How does an antibody grip a surface made mostly of beta strands, where small greasy patches lie among lysines and polar side chains? It has to cover the hydrophobic spots while leaving charges and backbone groups either paired or wet. That is the problem posed by this site on an endospore appendages core domain-containing protein from Legionellaceae.

The target: MMKQLNILFLTISMLFTAHQAQAMNLDLAPKGDKVLTNNTMWTIHATCHIHASSAKKTIKIHGVKNNSQVNGKSLNAGQTTSMTVYAEKTVQVTAEPGAQVSIMNLSNEAVQAVCST

The starting antibody Fv: VH: QVQLVQSGAEVKKPGASVKVSCKASGYISTTYNFNWVRQAPGQGLEWMGWIVPATGATNYAQKVQGRVTMTADTSTSTAYMDLRSLRSDDTAVYYCAREEIIFPGGEPYEEWVWGQGTTVTVSS VL: DIVMTQTPLSLSVTPGQPASISCKSSQSLYEEDFPEQLYWYLQKPGQPPQLLIYEVSNRASGVPDRFSGSGSGTDFTLKISRVEAEDVGIYYCMQADSDTYTFGQGTKVEIK

A model of the two together, with the target as the first chain:
């Protein structure tokens, strides 16, 4: 009886640990840019929280490879948009395997995004 | 400032092919598109397609799909547009344009930098 | 493909008078959280196009404030408050909202 309960506890614990979101920091210096790639073999679904001053800032997002979405807007290869970001804004990101985007901070202030799946 | 210099004028017969080049001066990002736009005599601007140099990804306008191939050589910062099975209504000035970020002192924005254009004449 | 329809296709304007050009898209360019990807260009005779207005209403660097853009969704307007001789040319709207780009047919502006 005790060994069966211990097995169930370990199984449940491993399932919760396997599904735990990983936090990732994206730091964009003023006027800075980065290229981000989904190097995994599966689609990433991430929620990103913006850390910045309360003033609104513009970022540019350009699709480079494969398919991505940002707040439901498609950013496949060759597609571009801008987005206003500010403190406490959340951004939903979907990136297919091998998807690549270029992100540029058009503002004069640093922008950080903390993303988790 | 990036400048785009295109290859010279071409005269072609129907059924031939033409390949127009577009060379960017200075450093360019390989992730931003090269676009190709044509303009027939007395007509409006017609977008033909884009290429992402870093990946070779392309998208073509429906009207030229199947007849056009766009390529880029990132080592020379040069884009190419190859149009096949030419018809007389392909007579036009062909422009390349590149997406660039402009830093004017205020808020930056995206602006296309245009080449000088290449005249292609298709006549029998 | 998104079709962009400009009206009128031609304008003759007395110097110093206003001009207005309409651009209508076959589907909405509006999307929450994103600026509408609608651009205005001027092509002067013998030149490549030059950007006037980006994202509906923002003037490109060096563009005089007599040029203004407005609109949303499917309906967009370029206004020139006081037309000058240097404003002669063909005006195009362009959408960059989809994976294809499309231009309007153009509006030729002439001085009368």
């Amino acid at each position: 009886m005790m060994k069966q309960l211990n097995i169930l506890f370990l199984t449940i614990s491993m399932l919760f640990t396997a599904h735990q979101a990983q936090a990732m920091n994206l730091d964009l210096a003023p006027k800075g840019d980065k290229v981000l790639t989904n190097n995994t073999m599966w689609t990433i679904h991430a929620t990103c929280h913006i850390h910045a001053s309360s003033a609104k800032k513009t970022i540019k997002i350009h699709g480079v490879k494969n398919n991505s979405q940002v707040n439901g807007k498609s950013l496949n290869a060759g597609q571009t948009t801008s987005m206003t970001v500010y403190a406490e804004k959340t951004v939903q990101v979907t990136a297919e395997p091998g998807a690549q985007v270029s992100i540029m901070n058009l503002s004069n202030e640093a922008v950080q995004a903390v993303c988790s799946t | 400032q990036v400048q785009l210099v295109q290859s010279g004028a071409e005269v072609k017969k129907p059924g031939a092919s033409v390949k127009v080049s577009c060379k960017a001066s200075g450093y360019i990002s390989t992730t931003y598109n090269f676009n190709w736009v044509r303009q027939a005599p007395g007509q409006g601007l017609e977008w033909m397609g884009w290429i992402v140099p870093a990946t070779g990804a392309t998208n073509y306008a429906q009207k030229v799909q199947g007849r056009v191939t766009m390529t880029a050589d990132t080592s020379t910062s040069t884009a190419y547009m190859d149009l096949r099975s030419l018809r007389s209504d392909d007579t036009a000035v062909y422009y390349c344009a590149r997406e660039e970020i402009i830093f004017p002192g205020g808020e930056p924005y995206e602006e296309w930098v245009w080449g000088q254009g290449t005249t292609v004449t298709v006549s029998s | 493909d998104i079709v962009m329809t400009q009206t009128p296709l031609s304008l003759s304007v007395t110097p110093g008078q206003p001009a207005s050009i309409s651009c209508k898209s076959s589907q909405s360019l509006y999307e929450e959280d994103f600026p509408e990807q609608l651009y205005w260009y001027l092509q002067k005779p013998g030149q490549p196009p030059q950007l006037l207005i980006y994202e509906v209403s923002n003037r490109a660097s060096g563009v005089p404030d007599r040029f203004s853009g407005s609109g949303s969704g499917t309906d967009f307007t370029l206004k020139i408050s006081r037309v000058e001789a240097e404003d002669v040319g063909i005006y195009y709207c362009m959408q960059a909202d989809s994976d294809t780009y499309t231009f309007g047919q153009g509006t030729k502006v002439e001085i009368k």

All structures and effects here come from computer prediction, and none has been confirmed by experiment. Antibody residues carry H: for the heavy chain or L: for the light, numbered sequentially along each chain, while residues without a prefix belong to the target. Each candidate is built on and compared with the template, the best design so far.

Q: What comes of Y to P at position H:32, F to L at H:103 and E to N at L:31?

A: The candidate is expected to reduce affinity sharply. In the template, H:Y32 rests against H62, H:F103 lies along K31, and L:E31 forms a salt bridge with K73. The candidate has no reliable pose, so its contacts are unknown and no single change can be blamed.

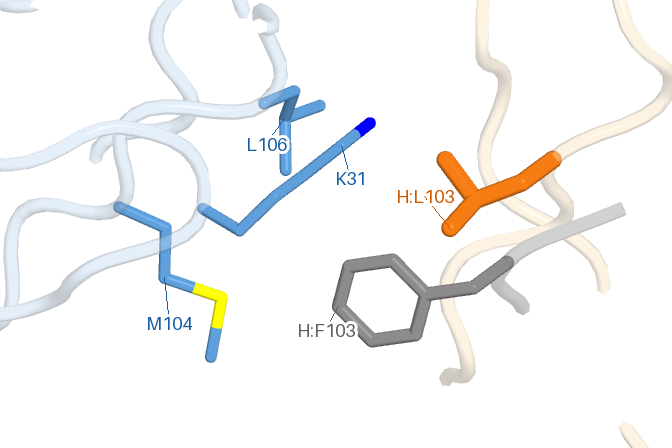
F to L at H:103, with the old side chain gray, the new one orange, and target residues K31, M104 and L106 blue. Dashes in these pictures mark polar contacts in a single prediction; the text goes by what most predictions agree on, which may be fewer bonds.

Q: How about Y to W at position H:32 with E to K at L:31?

A: This is computed to be strongly unfavorable, and no dependable complex emerges. A lysine facing K73 may repel it, and tryptophan may crowd H62, but the two effects cannot be separated.

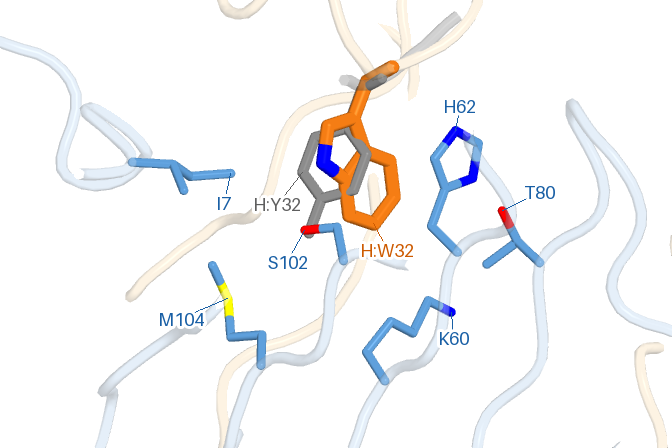
Y to W at H:32, near target K60, H62 and M104.

Q: What does V to I at position H:52 do?

A: It is expected to enhance affinity, and it enters the template. Valine touches V64, whereas isoleucine, one carbon larger, also reaches A77. The wider hydrophobic contact apparently outweighs a loss nearby, where H:T55 lets go of V64 and K65, including its hydrogen bond to the V64 backbone.

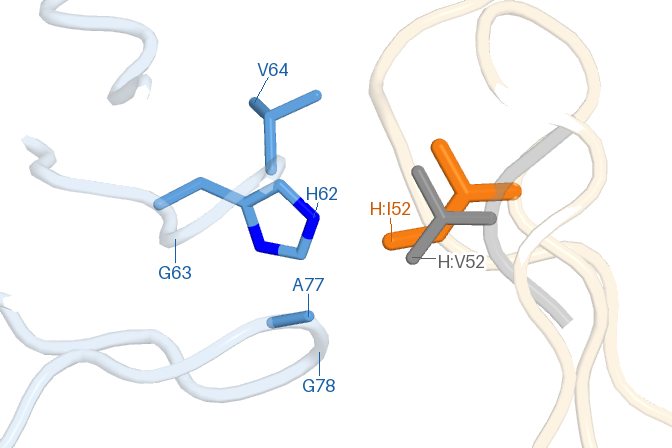
V to I at H:52, beside target V64, A77 and G78.

Q: And Y to S at position H:32?

A: Predicted affinity is about the same, and the template keeps tyrosine. Serine only grazes H62, which suggests that the ring's contact there contributes little.

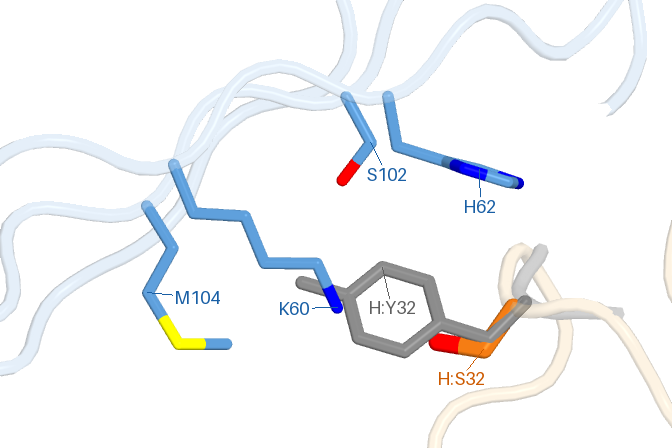
Y to S at H:32, with target K60, H62, S102 and M104.

Q: What follows from T to H at position H:31, E to D at H:99 and E to Y at L:31?

A: The trio is computed to be favorable and is carried forward. H:H31 keeps the V64 contact and the backbone hydrogen bond to H62, and its ring adds V35. H:D99 remains marginal, brushing K60 instead of H62 and T80. L:Y31 still lies against K73, as an aromatic ring can along a lysine's hydrocarbon stem, so the lost salt bridge seems dispensable. L:D97 also gains a backbone hydrogen bond to Q79. The credit belongs to the set.

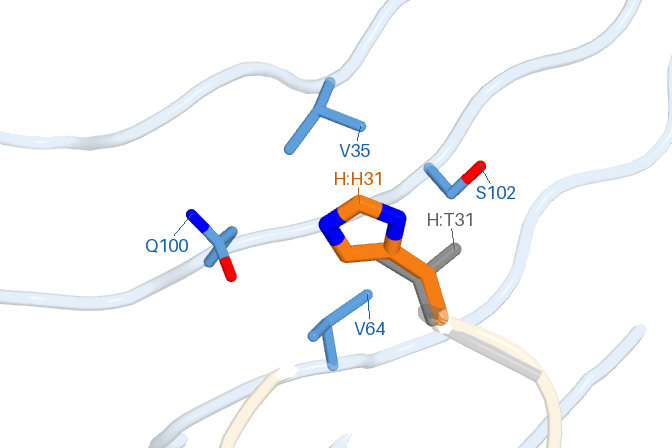
T to H at H:31, near target V35 and V64.

Q: What about I to T at position H:52, D to H at L:33 and F to P at L:34?

A: Together they are expected to reduce affinity greatly, leaving the pose uncertain. In the template, H:I52 covers V64 and A77, L:D33 hydrogen-bonds to N71, and L:F34 nestles among V70, N71, K73, T81 and M83. Proline probably cannot fill that space, though any of the changes could contribute.

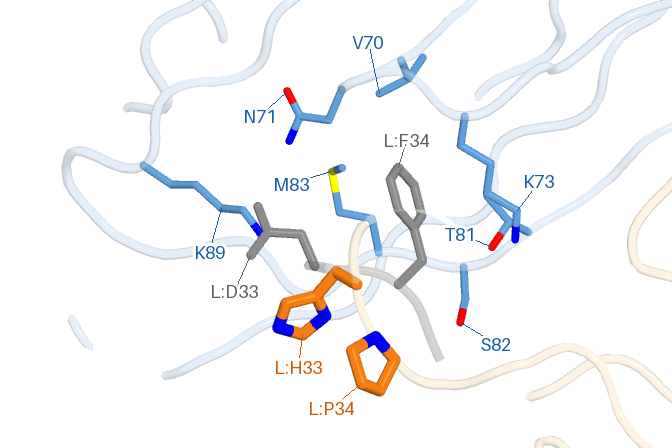
F to P at L:34 and D to H at L:33, laid onto the template's pose near target V70, N71, K73 and M83.

Q: Does S to Q at position L:98 matter?

A: It is computed to be roughly neutral, so serine stays. Both side chains only skim G78 and Q79, and the extra length finds no new partner.

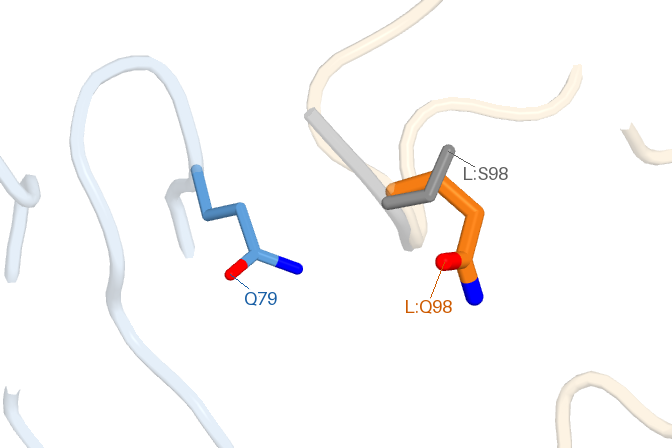
S to Q at L:98, beside target Q79.

Q: How do I to A at position H:52, F to M at H:103 and D to E at L:99 fare?

A: They are computed to be highly unfavorable, with no trustworthy pose. Alanine may be too short to span V64 and A77, but the changes facing K31 and Q79 confound that reading.

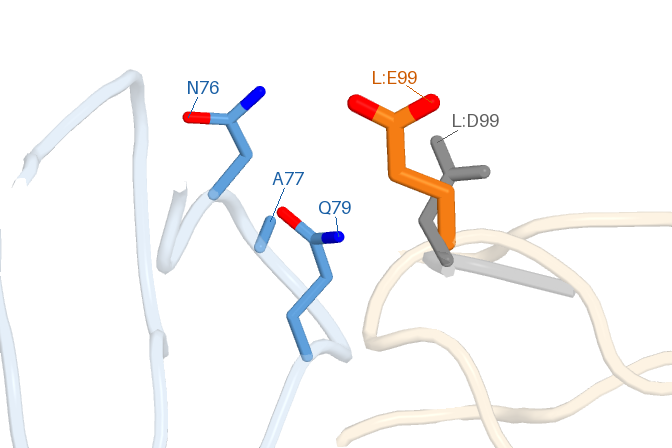
D to E at L:99, laid onto the template's pose near target N76, A77 and Q79.

Q: What happens with W to I at position H:50, P to I at H:108 and D to L at L:97?

A: This candidate is expected to reduce affinity steeply and cannot be placed with confidence. It gives up the broad ring over A77 and G78, the rigid proline against L106, and the charge paired with K73. Any of these losses might matter.

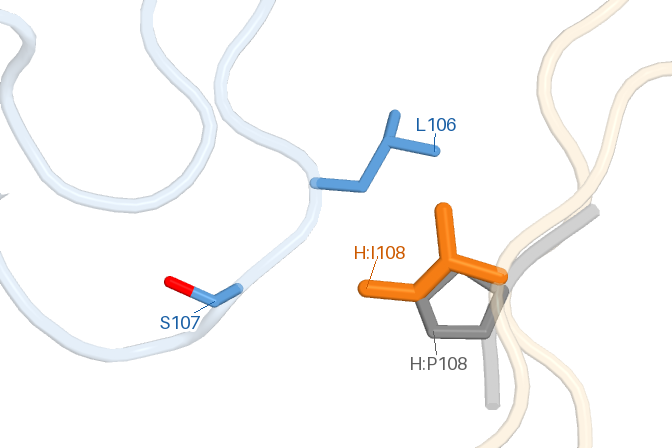
P to I at H:108, laid onto the template's pose by target L106 and S107.

Q: And N to R at position H:33, F to I at L:34 and Y to H at L:101?

A: The combination is computed to be very unfavorable, and the pose shifts. H:N33 hydrogen-bonds to H62 and the G78 backbone, while the longer arginine bonds to the A77 backbone instead. L:I34 keeps V70, K73 and M83 but loses N71 and T81, and L:H101 makes no lasting contact. H:W50 leaves A77 and G78, and H:H31 leaves V35. New contacts with T80, G72 and N71 apparently fail to compensate.

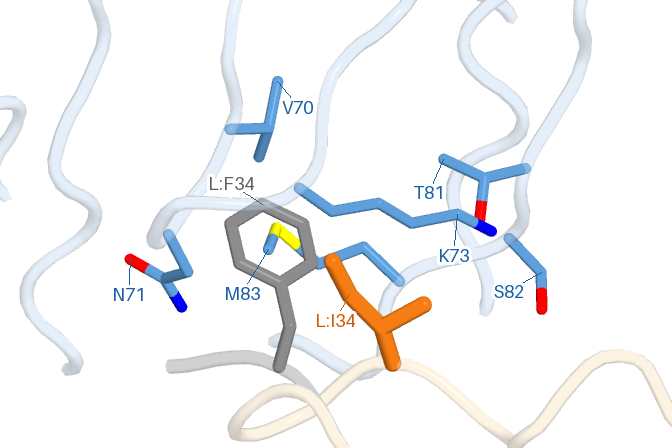
F to I at L:34, among target V70, K73, T81 and M83.

Q: What does I to G at position H:52 do alone?

A: It is expected to reduce affinity severely, with no credible pose. Glycine removes the side chain covering V64 and A77 and may loosen the loop. With isoleucine ahead of valine, this suggests that the position needs hydrophobic bulk.

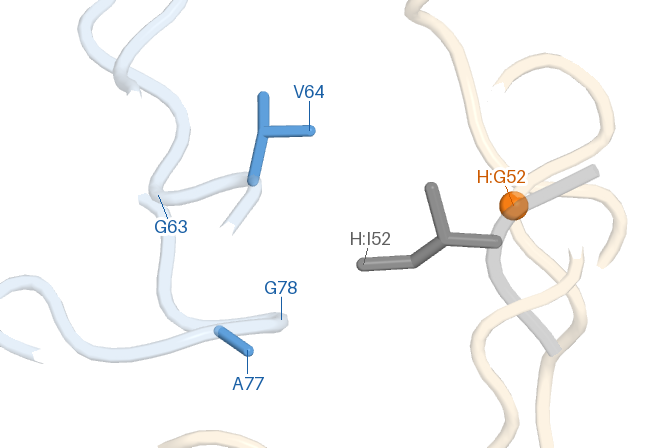
I to G at H:52, near target V64 and A77.

Q: What about N to D at position H:33, Y to D at L:31 and D to I at L:33?

A: These are computed to be strongly unfavorable, and the pose is unresolved. Aspartate cannot donate a hydrogen bond to the G78 backbone as asparagine can, and isoleucine's side chain cannot bond to N71. Those are plausible causes, and returning an acid near K73 does not rescue the set.

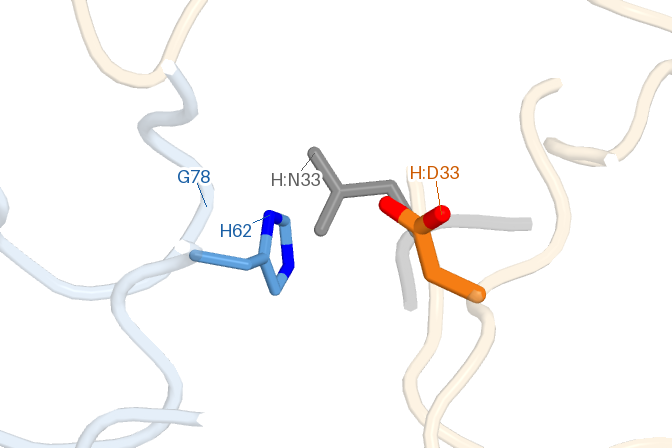
N to D at H:33, laid onto the template's pose beside target H62 and G78.

Q: How does I to V at position H:101 work with P to A at L:35?

A: The pair is expected to enhance affinity, and both join the template. H:V101 keeps M104 and L106 but releases K60. Where L:P35 simply touches S82, L:A35 makes a backbone-to-backbone hydrogen bond, perhaps because alanine has the amide hydrogen that proline lacks. H:D99 and H:E110 settle against H62 and L:Q37 meets T81, although H:E110 loses its salt bridge with K60. Neither change is tested alone.

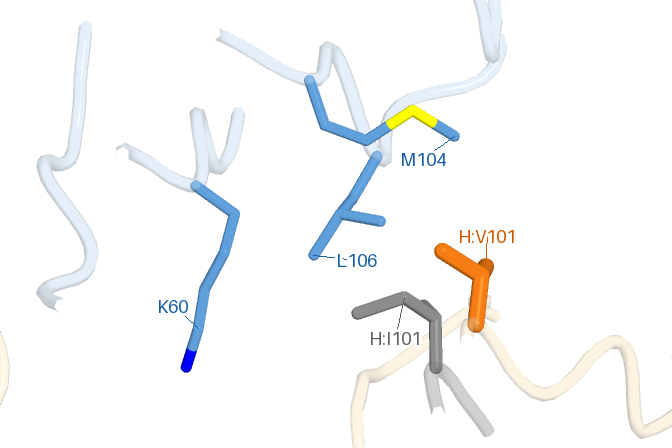
I to V at H:101, with target K60, M104 and L106.

Q: What of F to V at position L:34 with S to P at L:98?

A: The result is computed to be highly unfavorable, without a reliable complex. Valine probably cannot match the ring's reach across V70, K73, T81 and M83, though proline may also distort its own loop.

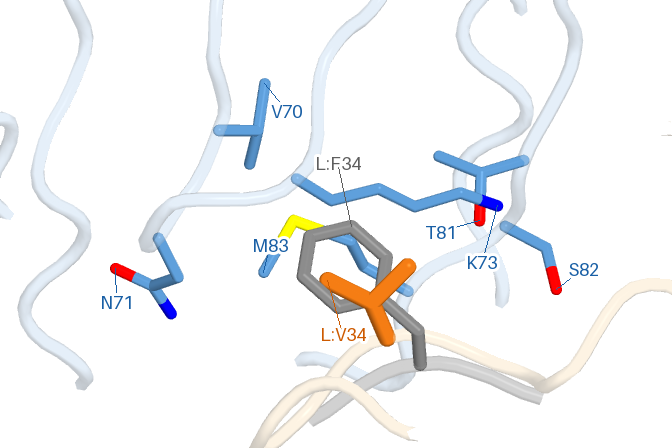
F to V at L:34, among target V70, K73, T81 and M83.

Q: What results from D to E at position H:99 and E to N at L:55?

A: Affinity is expected to stay about level, and the template stands. L:N55 loses the salt bridge with K60 and the hydrogen bond to S82, while the acid at H:99 switches from touching H62 to pairing with K60. Amid other contact shifts, one acid may be substituting for the other.

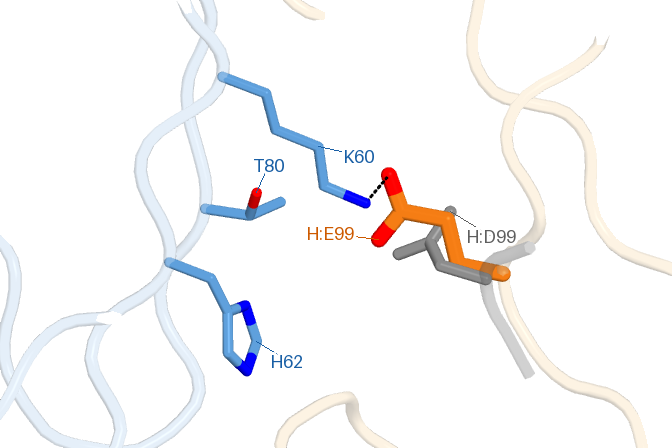
D to E at H:99, near target K60, H62 and T80.

Q: How about H to Y at position H:31, D to Q at L:33 and D to Y at L:99?

A: This candidate is expected to reduce affinity and is set aside. H:Y31 keeps V35 and V64, and L:Y99 remains peripheral. L:Q33 retains the N71 hydrogen bond and adds contacts with M83 and the T84 backbone, but loses a salt bridge with K89. That charge may matter, though the contacts do not clearly explain the result.

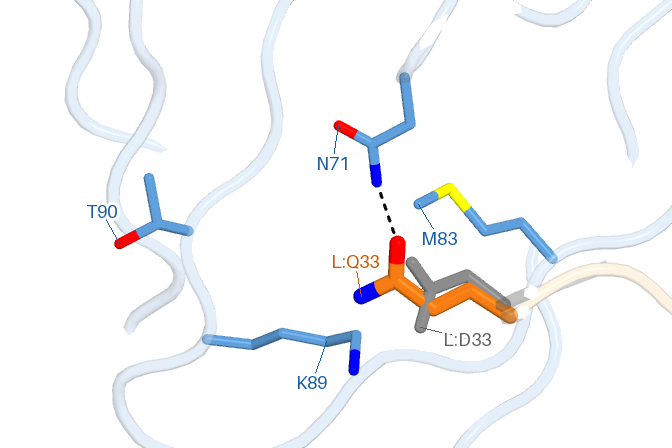
D to Q at L:33, with target N71, M83 and K89.

The best design combines H:H31, H:I52, H:D99, H:V101, L:Y31 and L:A35. Its interface is confidently modelled, and the changes are expected to enhance affinity greatly over the start.

Its sequence: VH: QVQLVQSGAEVKKPGASVKVSCKASGYISTHYNFNWVRQAPGQGLEWMGWIIPATGATNYAQKVQGRVTMTADTSTSTAYMDLRSLRSDDTAVYYCARDEVIFPGGEPYEEWVWGQGTTVTVSS VL: DIVMTQTPLSLSVTPGQPASISCKSSQSLYYEDFAEQLYWYLQKPGQPPQLLIYEVSNRASGVPDRFSGSGSGTDFTLKISRVEAEDVGIYYCMQADSDTYTFGQGTKVEIK

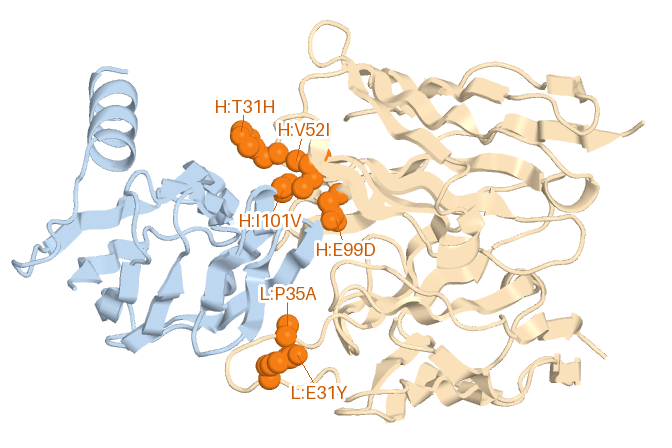
The whole final complex, with the target pale blue, the antibody pale orange, and side chains that differ from the start as orange spheres.

So what does this target want? The predictions favor well-fitted hydrophobic cover, most clearly isoleucine at H:52 over V64 and A77. Grouped changes also support aromatic rings at L:34 by V70 and M83 and at H:50 over A77 and G78, with a compact aliphatic residue at H:101 against M104 and L106.

Around these, the favored design places histidine at H:31 against V35 and V64, tyrosine at L:31 along K73, and hydrogen bonds to the target backbone from H:N33 and L:A35. Acids at L:33, L:55 and L:97 pair with K89, K60 and K73, while H:32 tolerates serine and L:98 glutamine. The predictions argue against stripping the side chain from H:52 and, more tentatively, against shrinking the rings at L:34 and H:50 or putting a charge at H:33.